# Substitutions in a nanobody against a histidine kinase domain

An aspartate sits among exposed hydrophobic side chains on a helical face of the target, a signal transduction histidine kinase dimerisation/phosphoacceptor domain-containing protein from unclassified Acidobacteriota. The binder modelled against this face is a 126-residue nanobody (VHH). All structures and binding effects here are computed, not measured.

Target sequence: MKPSKQIVKNTLAEERSEQPEDPVRQLCHEISGPLTSILVHCDLLLENASAPDARQRLVAIQGEALRISRSLRAASQN

Starting nanobody: QVQLQESGGGLVMTGGSLRLSCAVSGRTDDLLFMAWFRQAPGKEREFVSGMRVFSGRTYSADSVKDRFTISRDKTKNTVYLQMNSLKPEDTAVYYCAADDKPSPYPRTRPGDYDYWGQGTQVTVSS

Backbone model:
Amino acid sequence: MKPSKQIVKNTLAEERSEQPEDPVRQLCHEISGPLTSILVHCDLLLENASAPDARQRLVAIQGEALRISRSLRAASQN
Amino acid sequence: QVQLQESGGGLVMTGGSLRLSCAVSGRTDDLLFMAWFRQAPGKEREFVSGMRVFSGRTYSADSVKDRFTISRDKTKNTVYLQMNSLKPEDTAVYYCAADDKPSPYPRTRPGDYDYWGQGTQVTVSS
């Protein structure tokens, strides 16, 4: 019933010359670890969250963490 | 954004085992859920087994929970479905699915998933 959605992607990301000591890229790398940890904890807490209010807040936190992750990825590719 | 490609299907005898693979590529860092669904001829696509990606917590349909196991190799960006003690009623096209939207509950419906593979046939004979 639901069709397979084959997404044919042309990457539009431009090649970026790699620069030694790129501070933005280094900062993005350093933040990625803690951000992944937040995502893991959100999943673990959602497995055991009992109150509907707590579940909603965890979903919101996880959503914001993903939004930050997307911004870091975009910044590190520039 | 995300491409999924299943493999490993085939013909197997009742009681046998089979392992399906789903290669995941593209923008994979944001995926929160991965799952396997199946569709037998003339039937609706149904949930088989799924997981929360970051914690590794898994969920399976009651009909397969003692026989099928979903797993993931993060380094290969590959999701697996190990199918043991296969029965003729397991005959179906098996689909890999993924989604990147947060949810407080396991995602067990086809409409919950935005990304799909093209499927691999599993046929279990008597």
């Amino acid at each position: 019933m639901k069709p397979s959605k084959q997404i044919v992607k042309n990457t539009l990301a431009e090649e970026r010359s790699e620069q030694p000591e790129d501070p933005v890229r280094q900062l993005c790398h350093e933040i990625s670890g803690p951000l992944t940890s937040i995502l893991v904890h959100c999943d673990l807490l959602l497995e055991n969250a009992s109150a509907p209010d707590a579940r909603q807040r965890l979903v919101a936190i996880q959503g914001e963490a993903l939004r930050i992750s997307r911004s870091l990825r975009a910044a590190s590719q520039n | 954004q995300v491409q999924l490609q299943e493999s490993g299907g085939g013909l197997v005898m009742t009681g046998g085992s089979l392992r399906l693979s789903c290669a995941v590529s593209g923008r994979t860092d944001d995926l929160l859920f991965m799952a396997w669904f199946r569709q037998a001829p003339g039937k609706e696509r149904e949930f088989v087994s799924g997981m929360r990606v970051f914690s590794g917590r898994t969920y399976s349909a009651d009909s397969v929970k003692d026989r099928f196991t979903i797993s993931r190799d993060k380094t290969k960006n590959t999701v697996y479905l190990q199918m043991n003690s296969l029965k003729p009623e397991d005959t179906a096209v098996y689909y890999c699915a993924a989604d990147d939207k947060p949810s407080p509950y396991p995602r067990t419906r086809p409409g919950d998933y935005d990304y799909w593979g093209q499927g691999t046939q599993v046929t279990v004979s008597s």

Numbering is sequential along each chain, not by an antibody scheme. The aspartate is target D43, which the binder's CDR2 loop contacts along with its neighbours from T36 to E47. CDR1 faces the target from Q62 to R73, and CDR3 reaches target R55, V59 and R70. Each design is made from, and compared with, the best one so far, called the parent.

## 1. F54T

F54T is predicted to be strongly deleterious. In the parent, this CDR2 phenylalanine lies against target T36, L39, V40 and D43, and its backbone hydrogen bonds to D43. Threonine is probably too small and polar to cover that largely hydrophobic patch, and the nanobody can no longer be placed reliably.

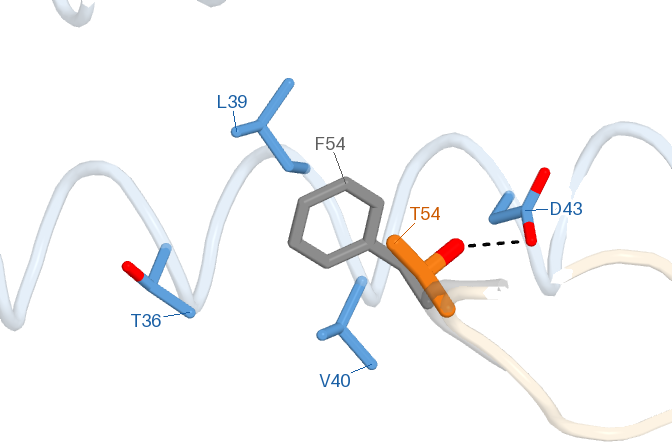
F54T beside target T36, L39, V40 and D43, with the old side chain gray, the new one orange and target residues blue. Only one of the repeated predictions is pictured each time, with dashes for its possible hydrogen bonds; some don't hold up in repeat predictions, and the text doesn't count them.

## 2. R27V

R27V comes out ahead in the prediction. The original CDR1 arginine holds a positive charge near target R73, whereas valine rests against that side chain. Trading repulsion for a small nonpolar contact is the likely benefit, and this design becomes the parent.

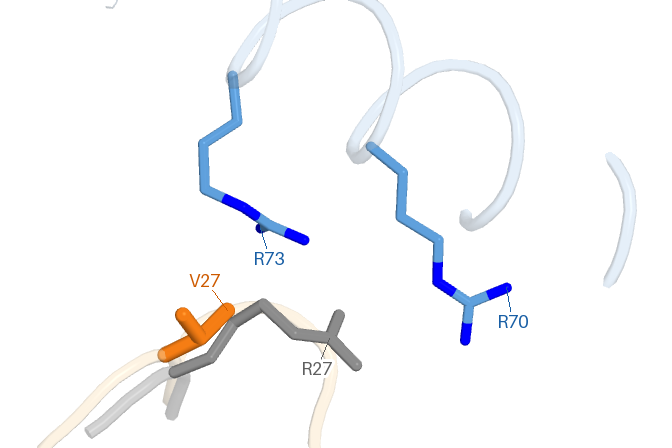
R27V with target R70 and R73.

## 3. V27Y, L32N and F54I

Together, V27Y, L32N and F54I are far inferior by the score. The parent has V27 against target R73, L32 against target Q62 and L66, and F54 on the patch around target V40. With all three replaced, no dependable binding mode emerges. This design alone cannot show which substitution is responsible, and none is kept.

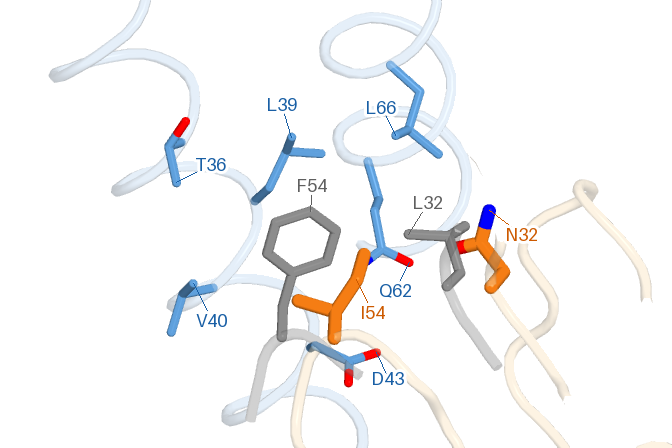
F54I and L32N with target T36, L39, V40, D43, Q62 and L66.

## 4. F54I

With F54I alone, the nanobody is predicted to bind much more weakly. Its placement is again uncertain, so this substitution could account for design 3 by itself. Isoleucine is hydrophobic, but its branched shape apparently cannot replace a flat ring across target T36, L39 and V40.

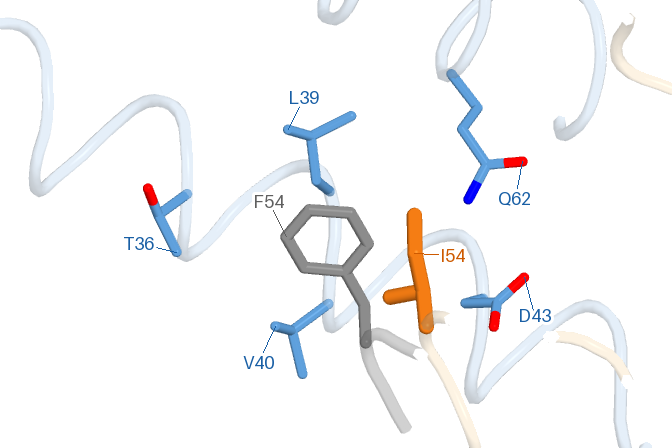
F54I among target T36, L39, V40, D43 and Q62.

## 5. D29Y

The predicted effect of D29Y is negative. In CDR1, D29 forms a salt bridge with target R73. Tyrosine instead lies against target R70 and R73, and the neighbouring binder D30 also loses its bridge to R73. The bulky ring may cost more by disturbing its surroundings than it gains in contact, and D29 stays.

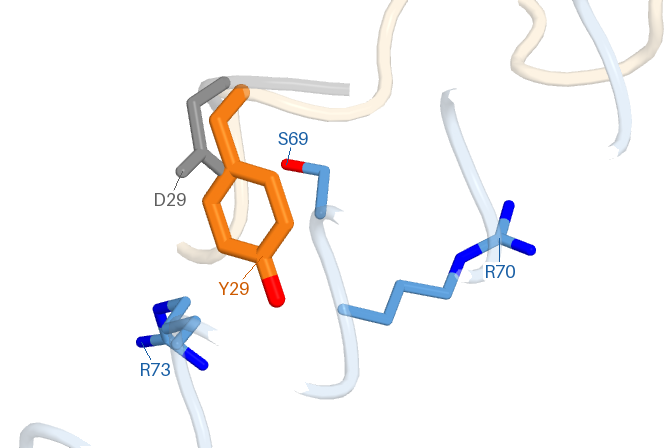
D29Y near target S69, R70 and R73.

## 6. Y105F

Y105F is predicted to be neutral. Either ring at this CDR3 position leans on target R55, which suggests that the tyrosine hydroxyl adds little. The parent keeps Y105.

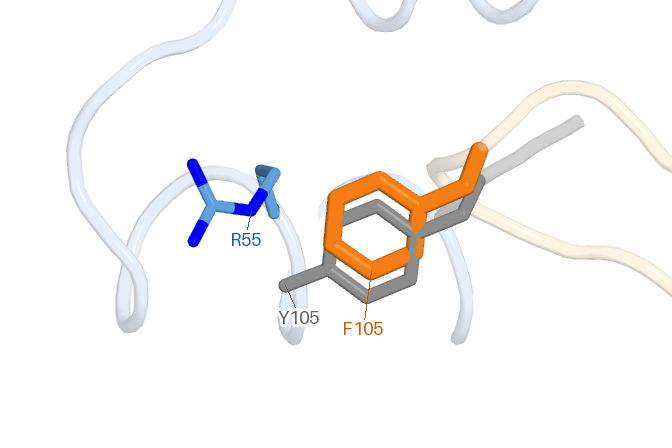
Y105F next to target R55.

## 7. F54L

F54L comes out far behind in the prediction. Leucine preserves contact with target L39, V40 and D43, including the backbone hydrogen bond, but misses target T36. Taken with threonine and isoleucine, it suggests that this patch needs the reach and broad face of the phenyl ring. F54 remains.

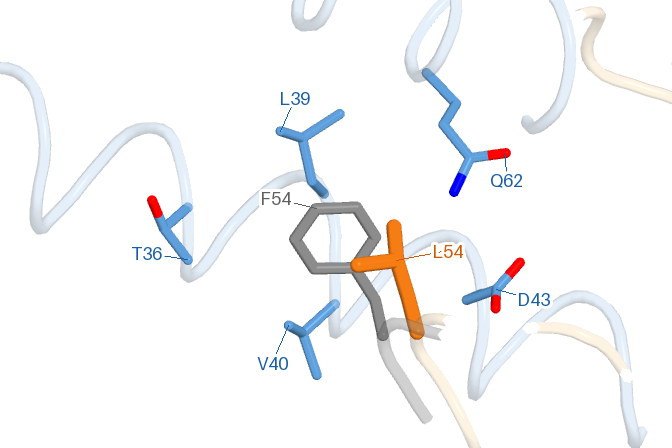
F54L with target T36, L39, V40, D43 and Q62.

## 8. S103D

S103D is inferior by the score and is dropped. Both serine and aspartate at this CDR3 position only graze target L46 and V59, so the direct contacts explain little. Binder R52 does lose its contact with target L46, hinting that the new charge acts indirectly.

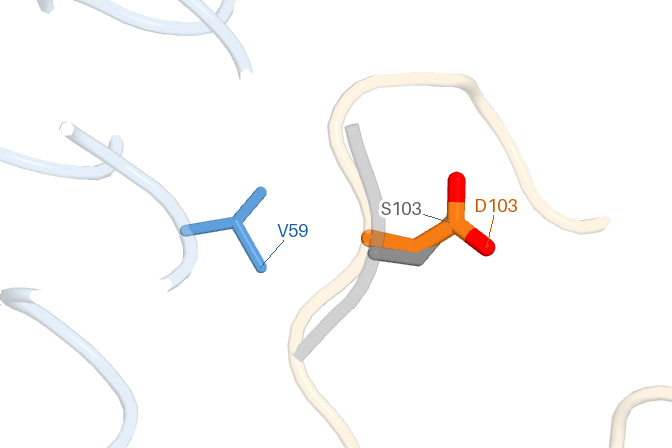
S103D near target V59.

## 9. D30Y

D30Y is predicted to be deleterious. The CDR1 aspartate forms salt bridges with target R70 and R73. Tyrosine spreads over target L66, S69, R70 and R73 and hydrogen bonds to the S69 backbone. Elsewhere, binder P102 gains contact with target Q62, while binder R52 leaves target L46. The wider footprint may not repay the cost of accommodating a large ring, and the parent stands.

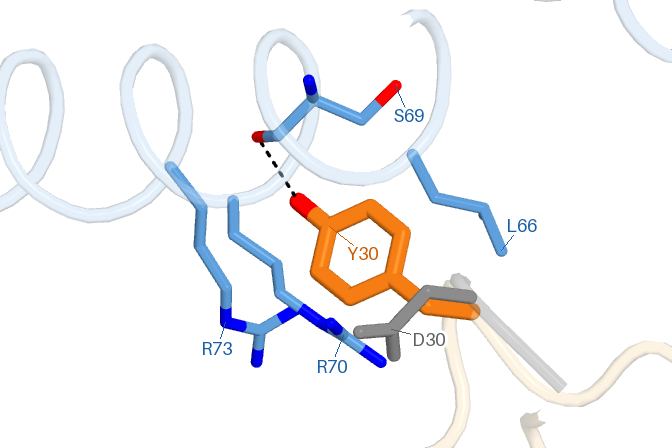
D30Y alongside target L66, S69, R70 and R73.

## 10. D29Q

D29Q comes out level in the prediction and is not adopted. Glutamine touches target R73 without the salt bridge, and binder P102 loses contact with target L66. The charge at position 29 therefore seems dispensable, which points to bulk as the trouble with tyrosine in design 5.

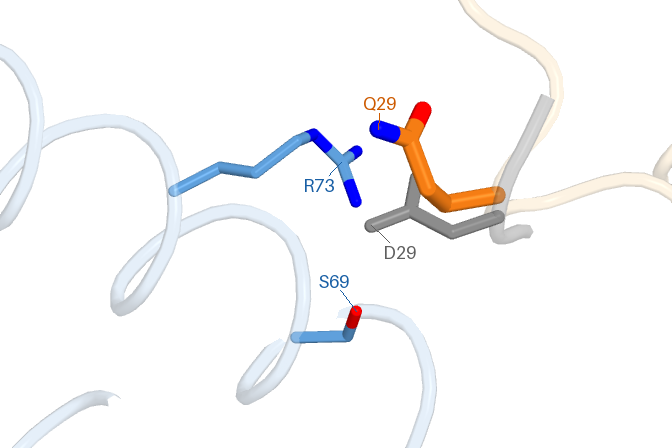
D29Q with target S69 and R73.

## 11. S55Y, Y59N and D100P

The combination of S55Y, Y59N and D100P has a strongly negative predicted effect. In the parent's CDR2, S55 fits against target D43 and L44, hydrogen bonding to target E47 and, through its backbone, to D43. Binder Y59 has no consistent target contact, and D100 in CDR3 only skims target L66 and R70. The variant finds no convincing position and is discarded. S55 has the most contacts to lose, but the three effects cannot be separated.

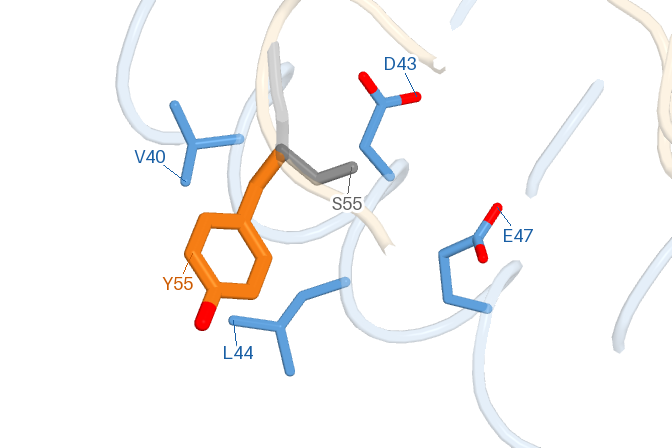
S55Y among target V40, D43, L44 and E47.

## 12. S55R

The S55R design is predicted to bind far more weakly. Arginine might seem a good partner for the acidic target D43 and E47, yet the model yields no reliable complex. The space that serine occupies is probably too tight for a long side chain, whatever its charge.

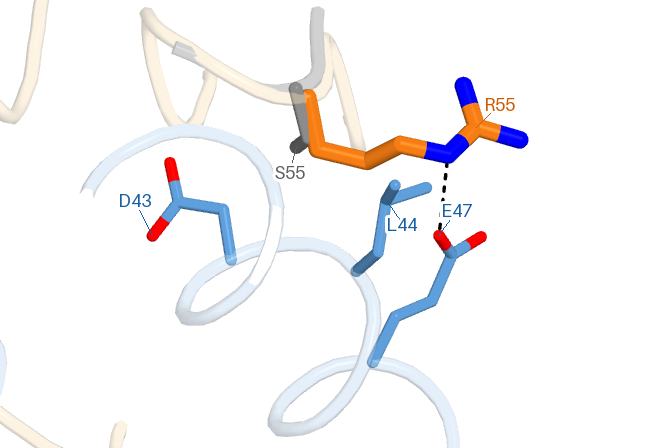
S55R beside target D43, L44 and E47.

## 13. D30L, R52Y and R57S

Together, D30L, R52Y and R57S are superior by the score, and all three pass into the new parent. L30 trades the salt bridges with target R70 and R73 for packing against target L66, S69 and R70. In CDR2, R52 forms a salt bridge with target D43 and touches target L46, but also sits near the like charge of target R55. Y52 instead lies against target D43 and E47. S57 keeps the arginine's contact with target E47 and adds a hydrogen bond. Contact with target Q62 passes from binder L32 to P102.

Relief of repulsion and added nonpolar contact are both plausible contributors, but no single substitution can be credited from this design.

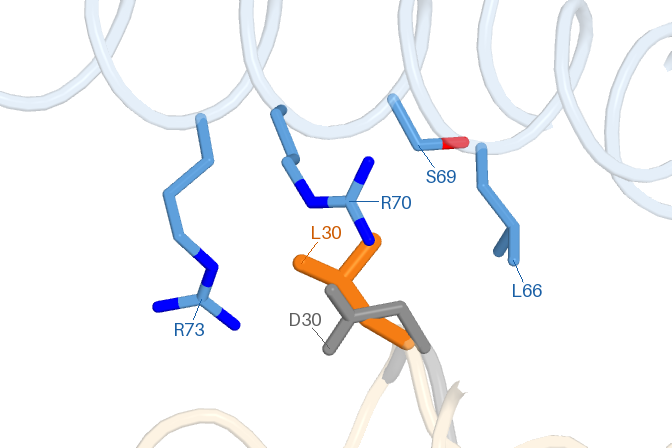
D30L with target L66, S69, R70 and R73.

## 14. S57G

S57G is predicted to be beneficial and is carried forward. Glycine gives up serine's hydrogen bond to target E47 and hardly reaches that residue, so the contacts do not explain the gain. One possibility is that glycine lets the CDR2 backbone adopt a less strained shape.

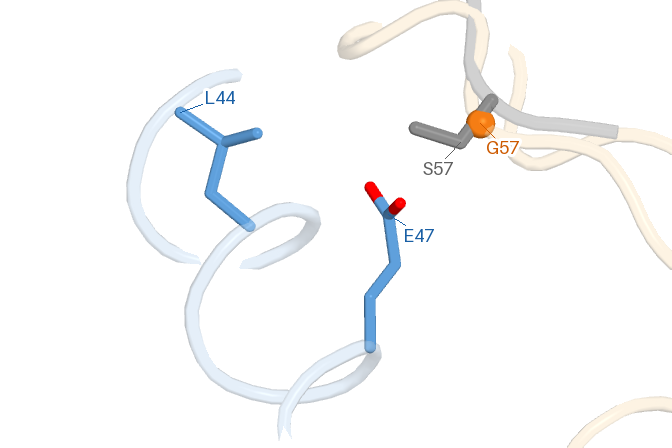
S57G near target L44 and E47.

## 15. L30D

L30D, a return to the starting residue, is about equal by the score. Leucine lies against target L66, S69 and R70. Aspartate still touches L66, hydrogen bonds to S69 and restores the salt bridges with target R70 and R73. This mixed surface appears to accept either chemistry, suggesting that the gain in design 13 owes more to its CDR2 substitutions. L30 stays.

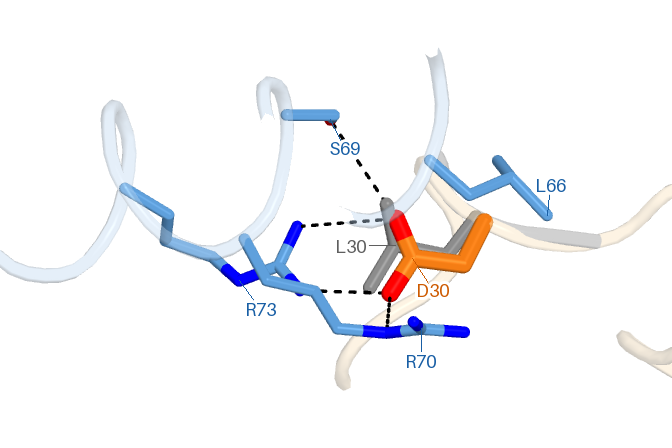
L30D facing target L66, S69, R70 and R73.

## 16. L32V

The predicted effect of L32V is neutral. This CDR1 leucine rests on target L66, while the shorter valine only brushes target Q62 and L66. The nanobody shifts: its L30 leaves target L66, and its F54 loses target T36 but gains packing against target D43 and L66. These changes may offset one another, and the parent retains L32.

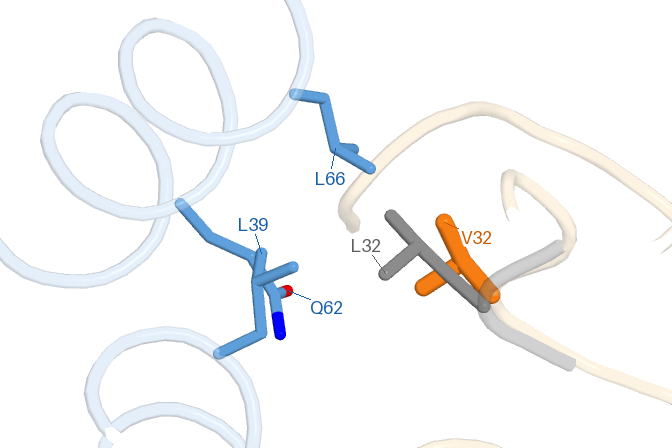
L32V with target L39, Q62 and L66.

## 17. S55T

S55T falls far behind in the prediction. Threonine keeps the hydrogen bond to target E47 and the contacts with target D43 and L44, and even adds target V40. However, the backbone hydrogen bond to D43 disappears. One extra methyl group may be enough to displace the loop, consistent with the tight fit inferred from arginine. Serine is retained.

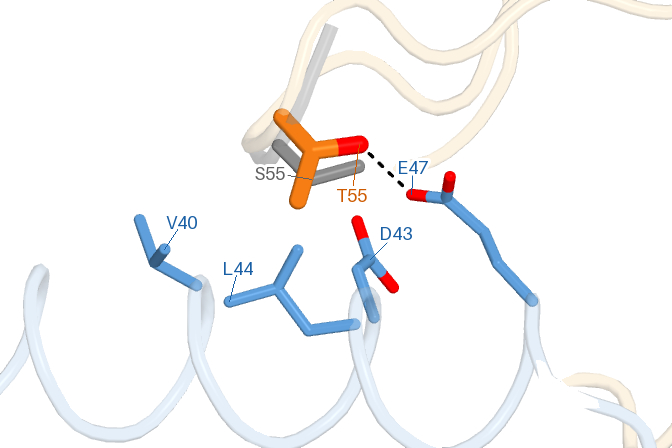
S55T among target V40, D43, L44 and E47.

## 18. P104W

P104W is predicted to be highly deleterious. The CDR3 proline sits on target V59 and makes a backbone hydrogen bond to target R55. Tryptophan keeps that bond but lies against target P52 and Q56 instead of V59. Losing the compact hydrophobic contact, or proline's restraint on the loop, could explain the drop. P104 stays.

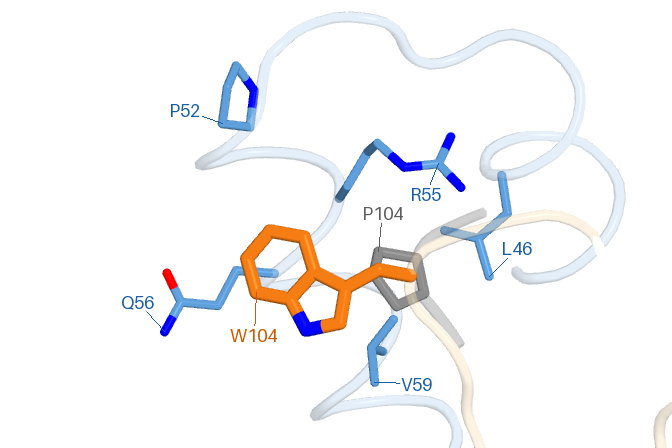
P104W with target L46, P52, R55, Q56 and V59.

## 19. L30N, G57T and D100Y

With L30N, G57T and D100Y, the nanobody is predicted to bind much more weakly. N30 touches target L66 and hydrogen bonds to target S69, but lacks leucine's contact with target R70. T57 gains packing and a hydrogen bond with target E47, while Y100, like aspartate, only grazes target L66. Binder V27 also loses target R73. The loss cannot be assigned to one substitution, and none is kept.

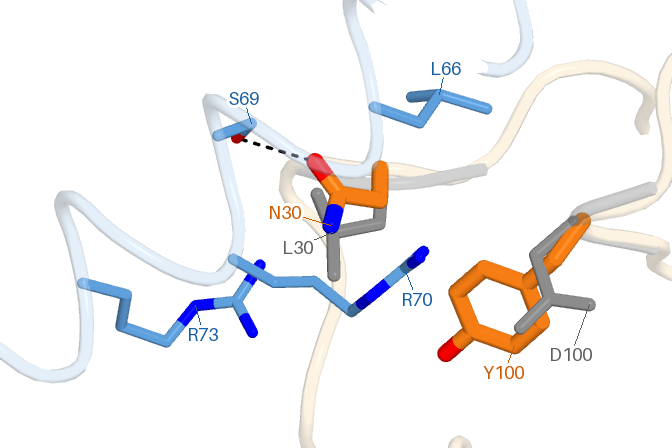
L30N and D100Y near target L66, S69, R70 and R73.

## The final design and what the target favors

Design 14 is the best overall, carrying R27V, D30L, R52Y and R57G relative to the start. It comes out far ahead of the starting nanobody in the prediction, and its interface is modelled with confidence.

Final sequence: QVQLQESGGGLVMTGGSLRLSCAVSGVTDLLLFMAWFRQAPGKEREFVSGMYVFSGGTYSADSVKDRFTISRDKTKNTVYLQMNSLKPEDTAVYYCAADDKPSPYPRTRPGDYDYWGQGTQVTVSS

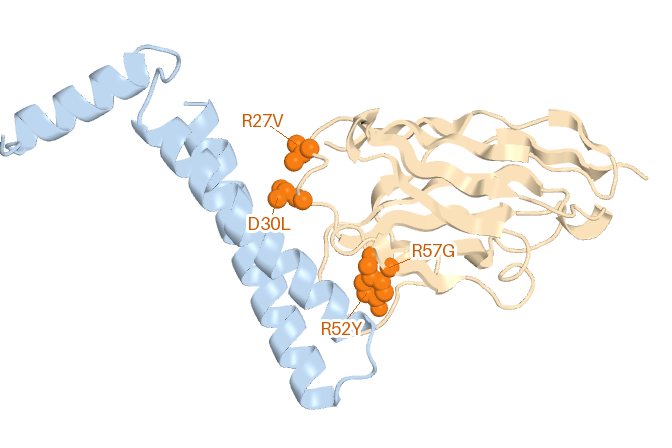
The final complex, with the target pale blue, the binder pale orange and side chains that differ from the start as orange spheres.

The predictions favor an interface built around target D43. Binder position 54 needs phenylalanine's broad ring over target T36, L39 and V40, and position 55 needs a small serine that reaches target E47. Both hydrogen bond to D43 through the backbone. Nearby, glycine is preferred to serine at 57, and tyrosine suits 52, although it is never tested alone. In CDR3, the favored arrangement has proline at 104 on target V59 and either tyrosine or phenylalanine at 105 on target R55.

CDR1 appears more tolerant. Valine suits 27, while aspartate or glutamine serves at 29, leucine or aspartate at 30, and leucine or valine at 32.

The predictions argue against arginine facing target R73, tyrosine at binder 29 or 30, aspartate at 103 and tryptophan at 104. Most consistently, they disfavor smaller non-aromatic side chains at 54 and larger ones at 55, even where the replacement looks conservative.